# Mutating a minibinder against PTS mannose/fructose/sorbose transporter subunit IIB

The target is PTS mannose/fructose/sorbose transporter subunit IIB from Erysipelotrichales.

Target sequence: MDIILGRLDNRLLHGIIATQWVQHTACERLMIIDDEVALDSQKKDIMRIAKPAGMPLSIITTQTAVDNFKKGKYSGKRVFVVARKPQTFLTLQKQGITIAALNIGGSAGEKDETIKLYGRYSCSEADQKCLEALKAAGVRMFMQYVPADTKIEY

Starting binder sequence: QEEEDEDEDDEENEEEQFQRSINVMAQHSPPFKKIYESVLRKYAGQSKKVLKRALRQAFQRYVFKNFFGDDDDDDQ

This is the structural model for those sequences.
């Protein structure tokens, strides 16, 4: 598997990711895929400060992630990917990048995010279509905010 | 277009990237500068290993509180 776990989280790399999810996944690389953040040097510096000590970190665009996975840059490594949009994971999946599971974590609560999946995550109709496409492609998905919570299957 | 940053690190350069990031933030942000100076004063005379650990802990705590909000930690 190229990606051992993906997570949908509008806050990207924040305390729960750094202090709980990274350790829980036993990942060898933490990857933030976000087309805006990858171009924002201050947000990247804040994330480099926030990550667990010793954890290799990627803060890259979707296209860079596609290119790097396809050329085998992360071959043999346990990669944990965090992104804000389901479309990011669907794009990866469509490009042949394998995703073992997708954790539905947290959303921003934007006005167009009217479809509530569980207490921490609501999505738009477009996002829901991406999730349905990922499910139809065989990607296992579950709602869980922190590792101690009970999983709710999608 | 020229490559912007090293957006990829590994175990070999991780500490170097961390140090670069705290230096940049201390240059542009008075709160980060104050933290940097405070840790250097408090841990003066300690080993480089102890100082580096103290810097990481202090900067991480500040970032979690001020850039990600307290709501991230309400379940911890």
């Amino acid at each position: 598997m190229d990606i051992i776990l993906g997570r949908l989280d509008n806050r990207l790399l924040h305390g729960i990711i750094a202090t709980q999810w990274v350790q829980h996944t036993a990942c060898e690389r933490l990857m933030i895929i976000d087309d805006e953040v990858a171009l924002d040097s201050q947000k990247k510096d804040i994330m480099r400060i926030a990550k667990p000590a010793g954890m290799p970190l990627s803060i890259i665009t979707t296209q860079t992630a596609v290119d790097n996975f396809k050329k085998g840059k992360y071959s043999g490594k346990r990669v944990f990917v965090v992104a804000r949009k389901p479309q990011t994971f669907l794009t990866l999946q469509k490009q042949g990048i394998t995703i073992a599971a997708l954790n539905i974590g947290g959303s921003a609560g934007e006005k167009d995010e009217t479809i509530k999946l569980y207490g921490r995550y609501s999505c738009s109709e477009a996002d829901q279509k991406c999730l349905e496409a990922l499910k139809a492609a065989g990607v296992r998905m579950f709602m869980q905010y922190v590792p101690a919570d009970t999983k709710i299957e999608y | 277009q020229e490559e912007e940053d090293e957006d990829e690190d590994d175990e070999e350069n991780e500490e170097e990237q961390f140090q670069r990031s705290i230096n940049v933030m201390a240059q542009h942000s008075p709160p980060f500068k104050k933290i940097y100076e405070s840790v250097l004063r408090k841990y003066a005379g300690q080993s480089k290993k102890v100082l580096k650990r103290a810097l990481r802990q202090a900067f991480q705590r500040y970032v979690f509180k001020n850039f990600f909000g307290d709501d991230d930690d309400d379940d911890q």

All structures and outcomes here are computed predictions, untested by experiment.

## Gln60Phe and Phe64Met

Binder Gln60 hydrogen-bonds to the backbone of target Lys51, while Phe64 rests against target Gly15, Ala18, Thr19 and Ala50. With phenylalanine in place of Gln60 and methionine in place of Phe64, how does binding compare?

Result: It is predicted to be far worse, with no reliable binding pose. Losing either the hydrogen bond or the aromatic packing could be responsible. The starting binder remains the working design.

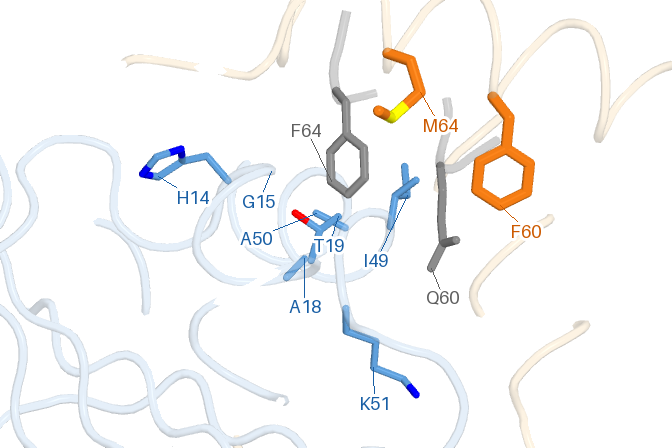
Phe64Met and Gln60Phe near target Gly15, Ala18 and Lys51, with old side chains gray, new ones orange and target residues blue. Only one of the repeated predictions is pictured each time, with dashes for its possible hydrogen bonds; the description keeps to bonds found in a majority of the models.

## Asp10His and Gln60Asn

Binder Asp10 only grazes target Arg29 and Pro56, and Gln60 reaches the target backbone. Is the binder improved by histidine in place of Asp10 and asparagine in place of Gln60?

Result: It appears not; predicted binding worsens sharply, and the binder's placement becomes uncertain. Asparagine may be too short to keep the backbone hydrogen bond, though the histidine could also contribute.

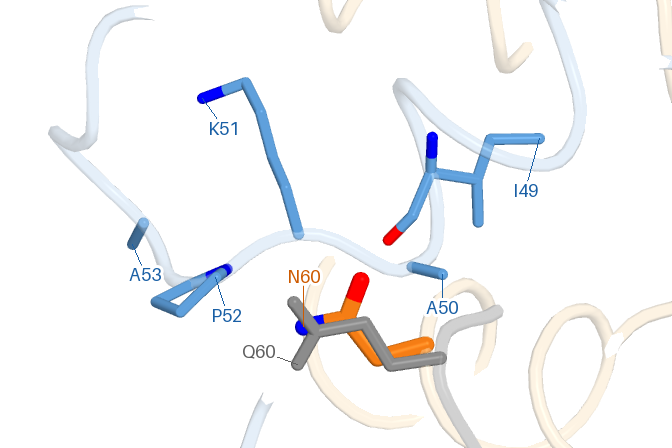
Gln60Asn, laid onto the earlier pose, near target Ala50 and Lys51.

## Asp5Glu and Arg56Lys

Binder Asp5 has no stable partner, while Arg56 touches target Ala53 close to the like-charged Lys51. Would binding be better or worse with glutamate in place of Asp5 and lysine in place of Arg56?

Result: Worse, by prediction. Glu5 hydrogen-bonds to target Thr64, but Lys56 hardly reaches Ala53, and binder Glu6 and Glu8 lose hydrogen bonds. The new loop contact may come at its neighbors' expense.

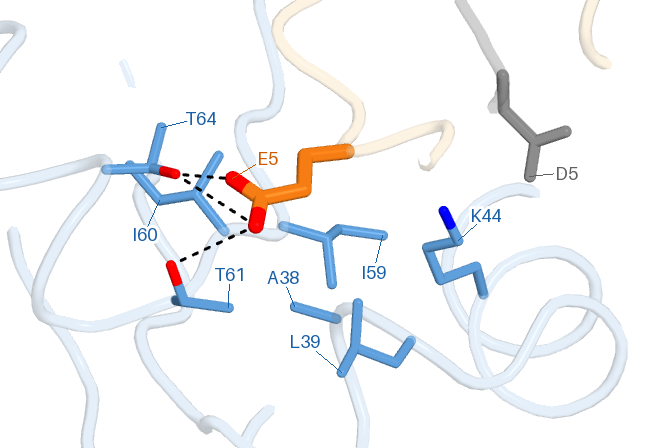
Asp5Glu near target Thr61 and Thr64, with the old binder laid onto the new pose.

## Glu6Gln and Phe18Asp

The backbone of binder Glu6 hydrogen-bonds to target Arg48, and Phe18 leans on target Ile49. Say we put glutamine in place of Glu6 and aspartate in place of Phe18. Gain, loss or no real change?

Result: A large predicted loss, leaving no dependable pose. A charged carboxylate probably suits the nonpolar Ile49 poorly, although its effect is not isolated.

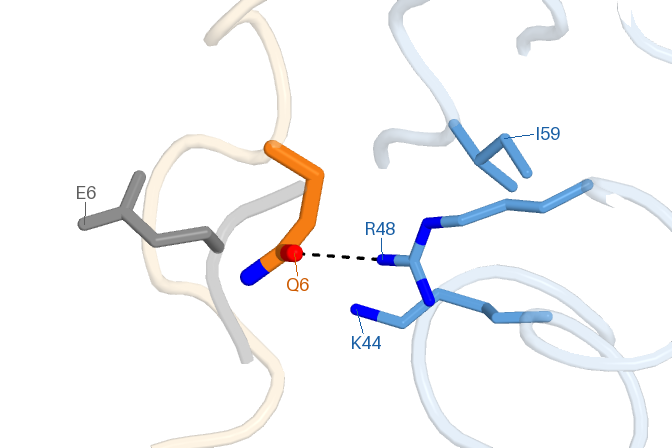
Glu6Gln near target Lys44, Arg48 and Ile59.

## Asp9Leu and Phe68Tyr

Binder Asp9 lies along target Pro56 and Leu57, hydrogen-bonding to Leu57 and Arg29. Binder Phe68 nestles among target Leu13, His14, Ile46 and Ala50, its backbone bonded to Arg11. With leucine in place of Asp9 and tyrosine in place of Phe68, how does binding compare?

Result: It is predicted to be comparable, so the working design stays. Leu9 keeps only the backbone bond to Arg29, while Tyr68 preserves the old contacts, presumably because the ring is retained.

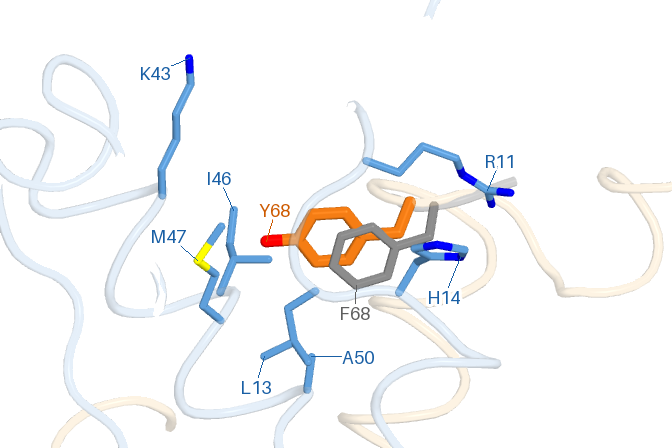
Phe68Tyr among target Leu13, His14, Ile46 and Ala50.

## Asp72Tyr and Gln76Tyr

Binder Asp72 brushes target Arg11 and Ile16, and Gln76 makes no lasting contact. Is the binder improved by tyrosine in place of both Asp72 and Gln76?

Result: It appears not; predicted binding is about the same. Tyr72 settles against target His14 and Tyr76 stays free, suggesting that extra rings on this tail add little.

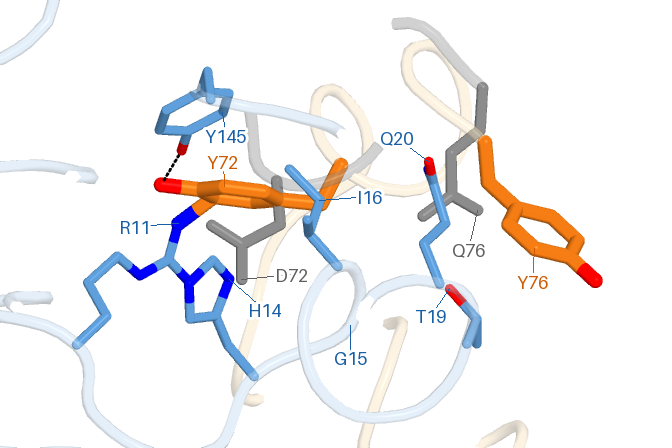
Asp72Tyr and Gln76Tyr with target Arg11, His14 and Ile16.

## Glu8Ala and Gln76Ala

Binder Glu8 forms a salt bridge with target Arg29 and hydrogen bonds with Ser58, Asn68 and Tyr74. Binder Gln76 is unengaged. Would binding be better or worse with alanine in place of both Glu8 and Gln76?

Result: Neither; it is expected to be similar. The alanines make no lasting contacts, and binder Glu6 and Asp7 lose bonds too. The elaborate Glu8 network therefore seems dispensable in this design.

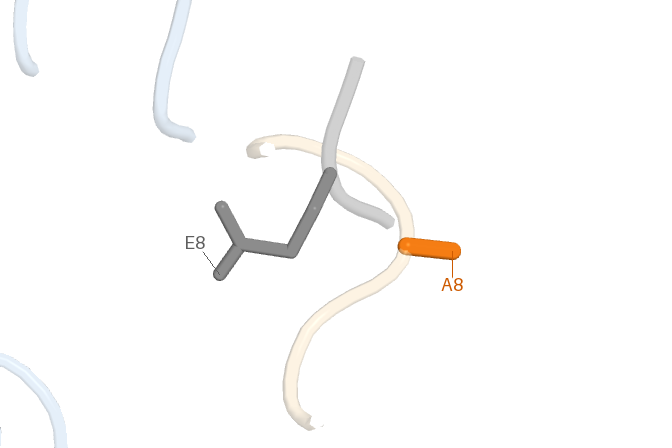
Glu8Ala, with the old binder laid onto the new pose and no target residue near enough to draw.

## Phe18Met and Asp71Met

Binder Phe18 contacts target Ile49, while Asp71 just reaches target Arg11. Say we put methionine in place of both Phe18 and Asp71. Gain, loss or no real change?

Result: A large computed loss, with no trustworthy pose. Removing a negative charge near Arg11 is a possible cause, but this variant alone cannot separate the mutations.

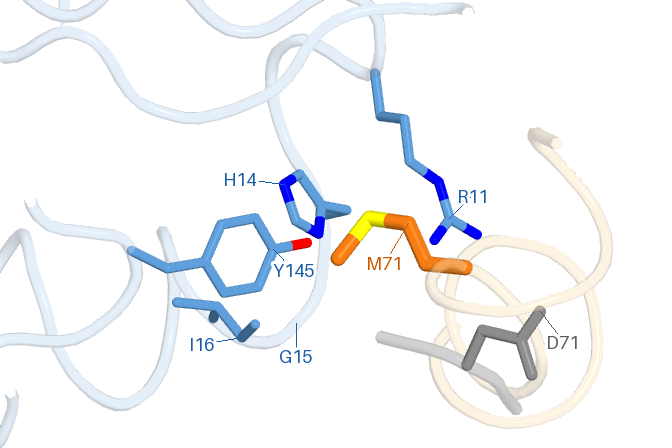
Asp71Met, laid onto the earlier pose, near target Arg11 and His14.

## Glu4Thr and Phe59Ala

Binder Glu4 has no regular target partner, and Phe59 only skims target Ile49. With threonine in place of Glu4 and alanine in place of Phe59, how does binding compare?

Result: It is predicted to be better, and this variant becomes the working design. Neither new residue adds a contact. Binder Asp7 and Val24 gain packing against target Lys44 and Asp45, respectively, while binder Met25 and Phe68 lose some. These shifts do not clearly explain the gain.

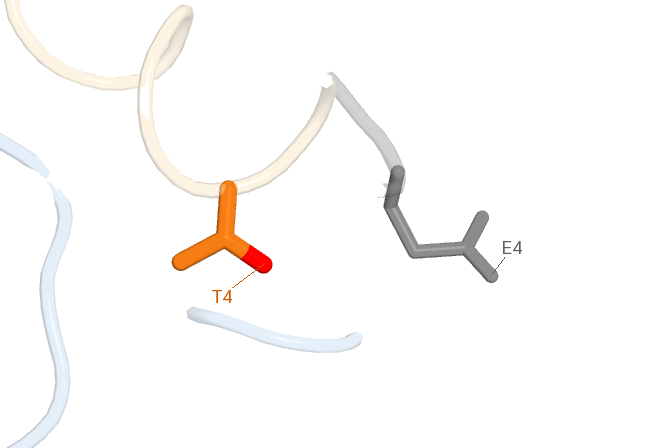
Glu4Thr, with the old binder laid onto the new pose and no target residue near enough to draw.

## Asp9Asn and Ile22Gly

Binder Asp9 pairs with the backbone of target Leu57, and Ile22, in the first helix, presses on target Ile49. Is the binder improved by asparagine in place of Asp9 and glycine in place of Ile22?

Result: It appears not; predicted binding worsens greatly and the pose moves. Asn9 merely grazes target Lys73, Gly22 scarcely meets Ile49, and binder Asp7 loses its salt bridges. Glycine may both remove hydrophobic packing and loosen the helix.

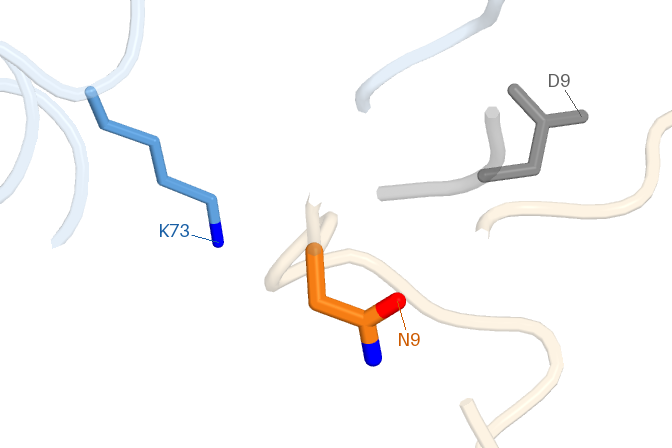
Asp9Asn near target Lys73, with the old binder laid onto the new pose.

## Glu8Gln and Ser21Thr

Binder Glu8 now forms salt bridges with target Arg29 and Lys73, while Ser21 hydrogen-bonds to target Asp45 and touches Ile49. Would binding be better or worse with glutamine in place of Glu8 and threonine in place of Ser21?

Result: Far worse, by prediction. Gln8 leaves its network, Thr21 keeps the packing without the hydrogen bond, and binder Asp7 loses its salt bridges. Since alanine is tolerated at position 8 in the starting design, the missing serine bond may matter, though this is uncertain.

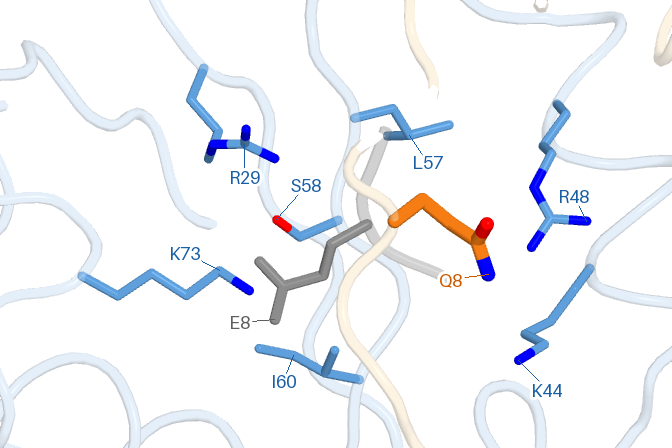
Glu8Gln with target Arg29, Arg48, Leu57 and Lys73.

## Asp7Trp and Arg56Trp

Binder Asp7 makes salt bridges with target Lys44 and Arg48 and a backbone bond with Ile59. Binder Arg56 touches target Ala53. Say we put tryptophan in place of both Asp7 and Arg56. Gain, loss or no real change?

Result: A predicted loss. Trp7 keeps the backbone bond and spreads over target Ser41, Lys44, Asp45 and Arg48, while Trp56 covers target Pro52 and Ala53. The added surface may not repay the lost charge pairing.

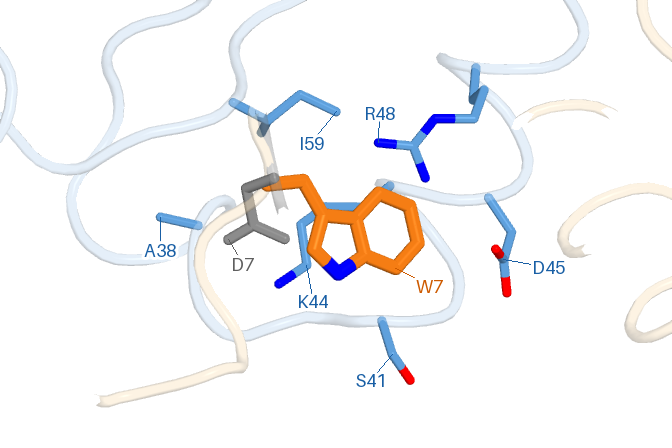
Asp7Trp near target Ser41, Lys44, Asp45 and Arg48.

## Glu8Arg and Gln60Val

Binder Glu8 pairs with target Arg29 and Lys73, and Gln60 hydrogen-bonds to the target backbone at Ala50 and Lys51. With arginine in place of Glu8 and valine in place of Gln60, how does binding compare?

Result: It is predicted to be worse. Arg8 sits near target Arg48, and Val60 touches target Ile49 but cannot form side-chain hydrogen bonds. Charge repulsion and the missing amide are both plausible causes.

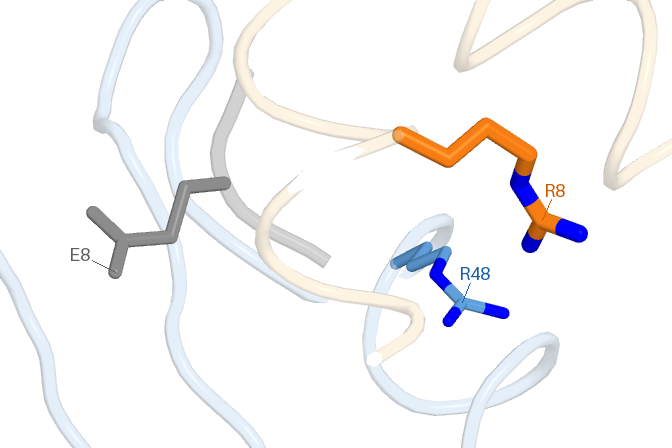
Glu8Arg near target Arg48, with the old binder laid onto the new pose.

## Asp10Trp and Arg20Glu

Binder Asp10 lightly touches target Arg29 and Pro56, and binder Arg20 has no consistent contact. Is the binder improved by tryptophan in place of Asp10 and glutamate in place of Arg20?

Result: It appears not; modelled binding worsens. Neither new residue engages the target, yet binder Asp7 and Glu8 lose bonds to target Ile59, Arg29 and Ser58. The loop may be disturbed indirectly.

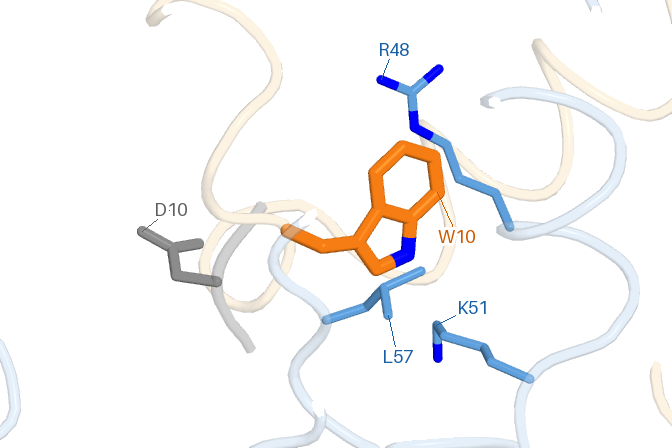
Asp10Trp with target Arg48, Lys51 and Leu57, the old binder laid onto the new pose.

## Phe18Met and Asp74Tyr

Binder Phe18 rests on target Ile49, and Asp74 holds target Arg120 through a salt bridge and a backbone hydrogen bond. Would binding be better or worse with methionine in place of Phe18 and tyrosine in place of Asp74?

Result: Better, by prediction, and both mutations join the working design. Met18 lies against target Lys51, Tyr74 has no stable contact, and binder Gln60 gains packing and a hydrogen bond at target Ile49. Flexible methionine may let the helices settle, though neither mutation is isolated. Its tolerance here points to the Asp71 mutation as the likelier cause of the earlier double-methionine loss.

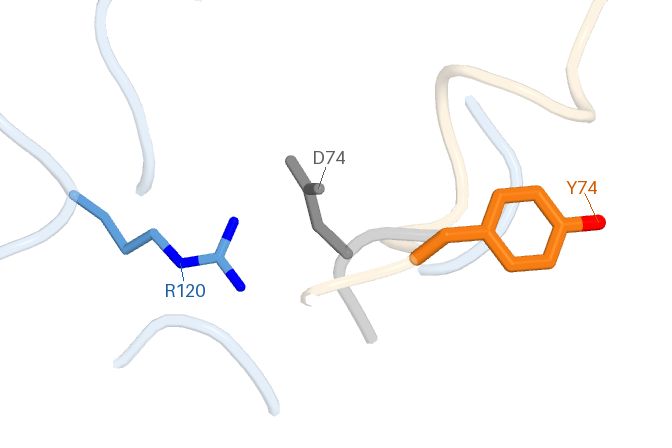
Asp74Tyr with target Arg120.

## Phe67Tyr and Phe68Tyr

Binder Phe67 contacts target Ile46, and Phe68 contacts target His14, Ile46 and Ala50. Say we put tyrosine in place of both Phe67 and Phe68. Gain, loss or no real change?

Result: A predicted loss, although both rings keep their packing and the Tyr68 backbone bonds to target Arg11. Given the earlier tolerance of Tyr68, a hydroxyl at position 67 may be the burden, but the contacts give no clear explanation.

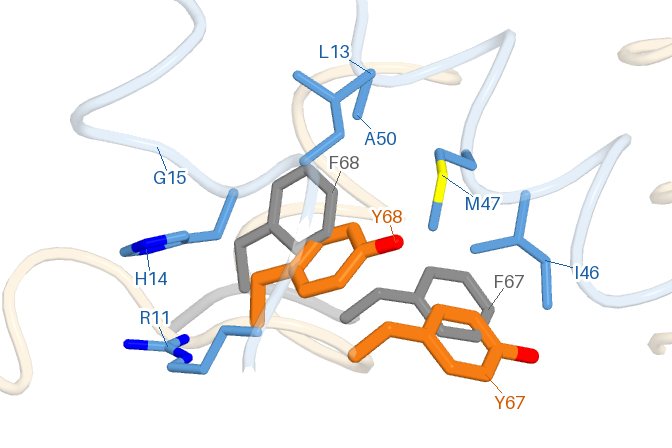
Phe67Tyr and Phe68Tyr near target His14, Ile46 and Ala50.

## Val63Leu and Asp70Gln

Binder Val63 sits against target Ile49, while Asp70 hardly reaches target Arg11. With leucine in place of Val63 and glutamine in place of Asp70, how does binding compare?

Result: It is predicted to be far worse. Leu63 reaches target Ile46 as well as Ile49 and Gln70 stays peripheral, but the binder shifts and its Glu6 and Asp7 lose their bonds. The larger leucine may crowd a snug site, though the lost charge could also matter.

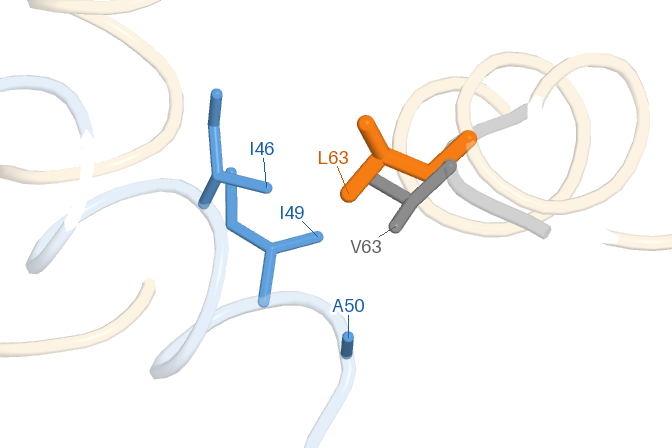
Val63Leu beside target Ile46, Ile49 and Ala50.

## Glu2Asp and Glu14Asp

Binder Glu2 makes no persistent contact, while Glu14 forms a salt bridge with target Lys51 and a hydrogen bond to the backbone of target Gly54. Is the binder improved by aspartate in place of both Glu2 and Glu14?

Result: It appears not; predicted binding worsens. Asp2 stays free and Asp14 keeps the same partners, but binder Glu6 and Asp7 lose their bonds. Reaching those partners with a shorter side chain may strain the loop.

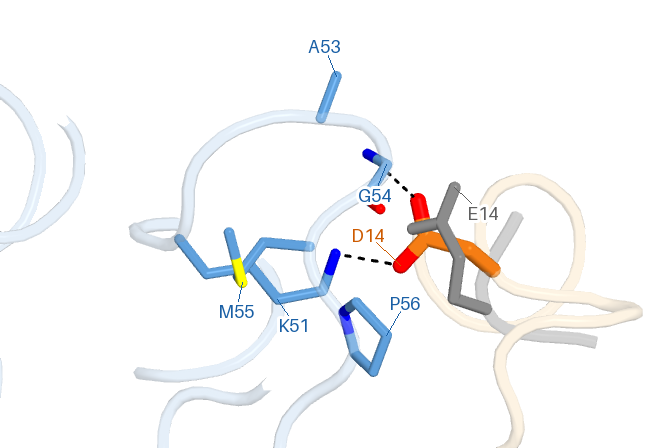
Glu14Asp near target Lys51 and Gly54.

## What does this target want from a binder?

The best design by predicted binding has threonine in place of Glu4, methionine in place of Phe18, alanine in place of Phe59 and tyrosine in place of Asp74.

Final binder sequence: QEETDEDEDDEENEEEQMQRSINVMAQHSPPFKKIYESVLRKYAGQSKKVLKRALRQAAQRYVFKNFFGDDDDYDQ

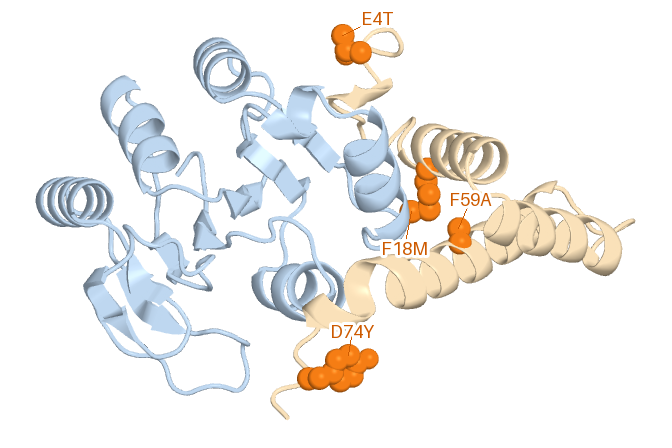
The final complex, with the target pale blue, the binder pale orange and the mutated side chains as orange spheres.

The predictions favor a hydrophobic helical face, with binder Ile22, Met25 and Val63 on target Ile49, and binder Phe64, Phe67 and Phe68 across target His14, Gly15, Ile46 and Ala50. Around it they favor polar side chains of suitable reach: glutamine at 60 for the target backbone, serine at 21 for target Asp45, and glutamate at 14 for target Lys51. Aspartates at 7 and 71 complement target Lys44 and Arg11, and the binder loop pairs with the target strand at Leu57 and Ile59. Position 18 accepts nonpolar methionine, and position 59 can be small.

The predictions disfavor variants that replace Gln60, put aspartate at 18 or glycine at 22, enlarge Val63, add hydroxyls to both Phe67 and Phe68, or remove the charge at 7 or 71. Because the mutations come in pairs, these preferences are inferences. Extra contacts alone do not ensure better predicted binding.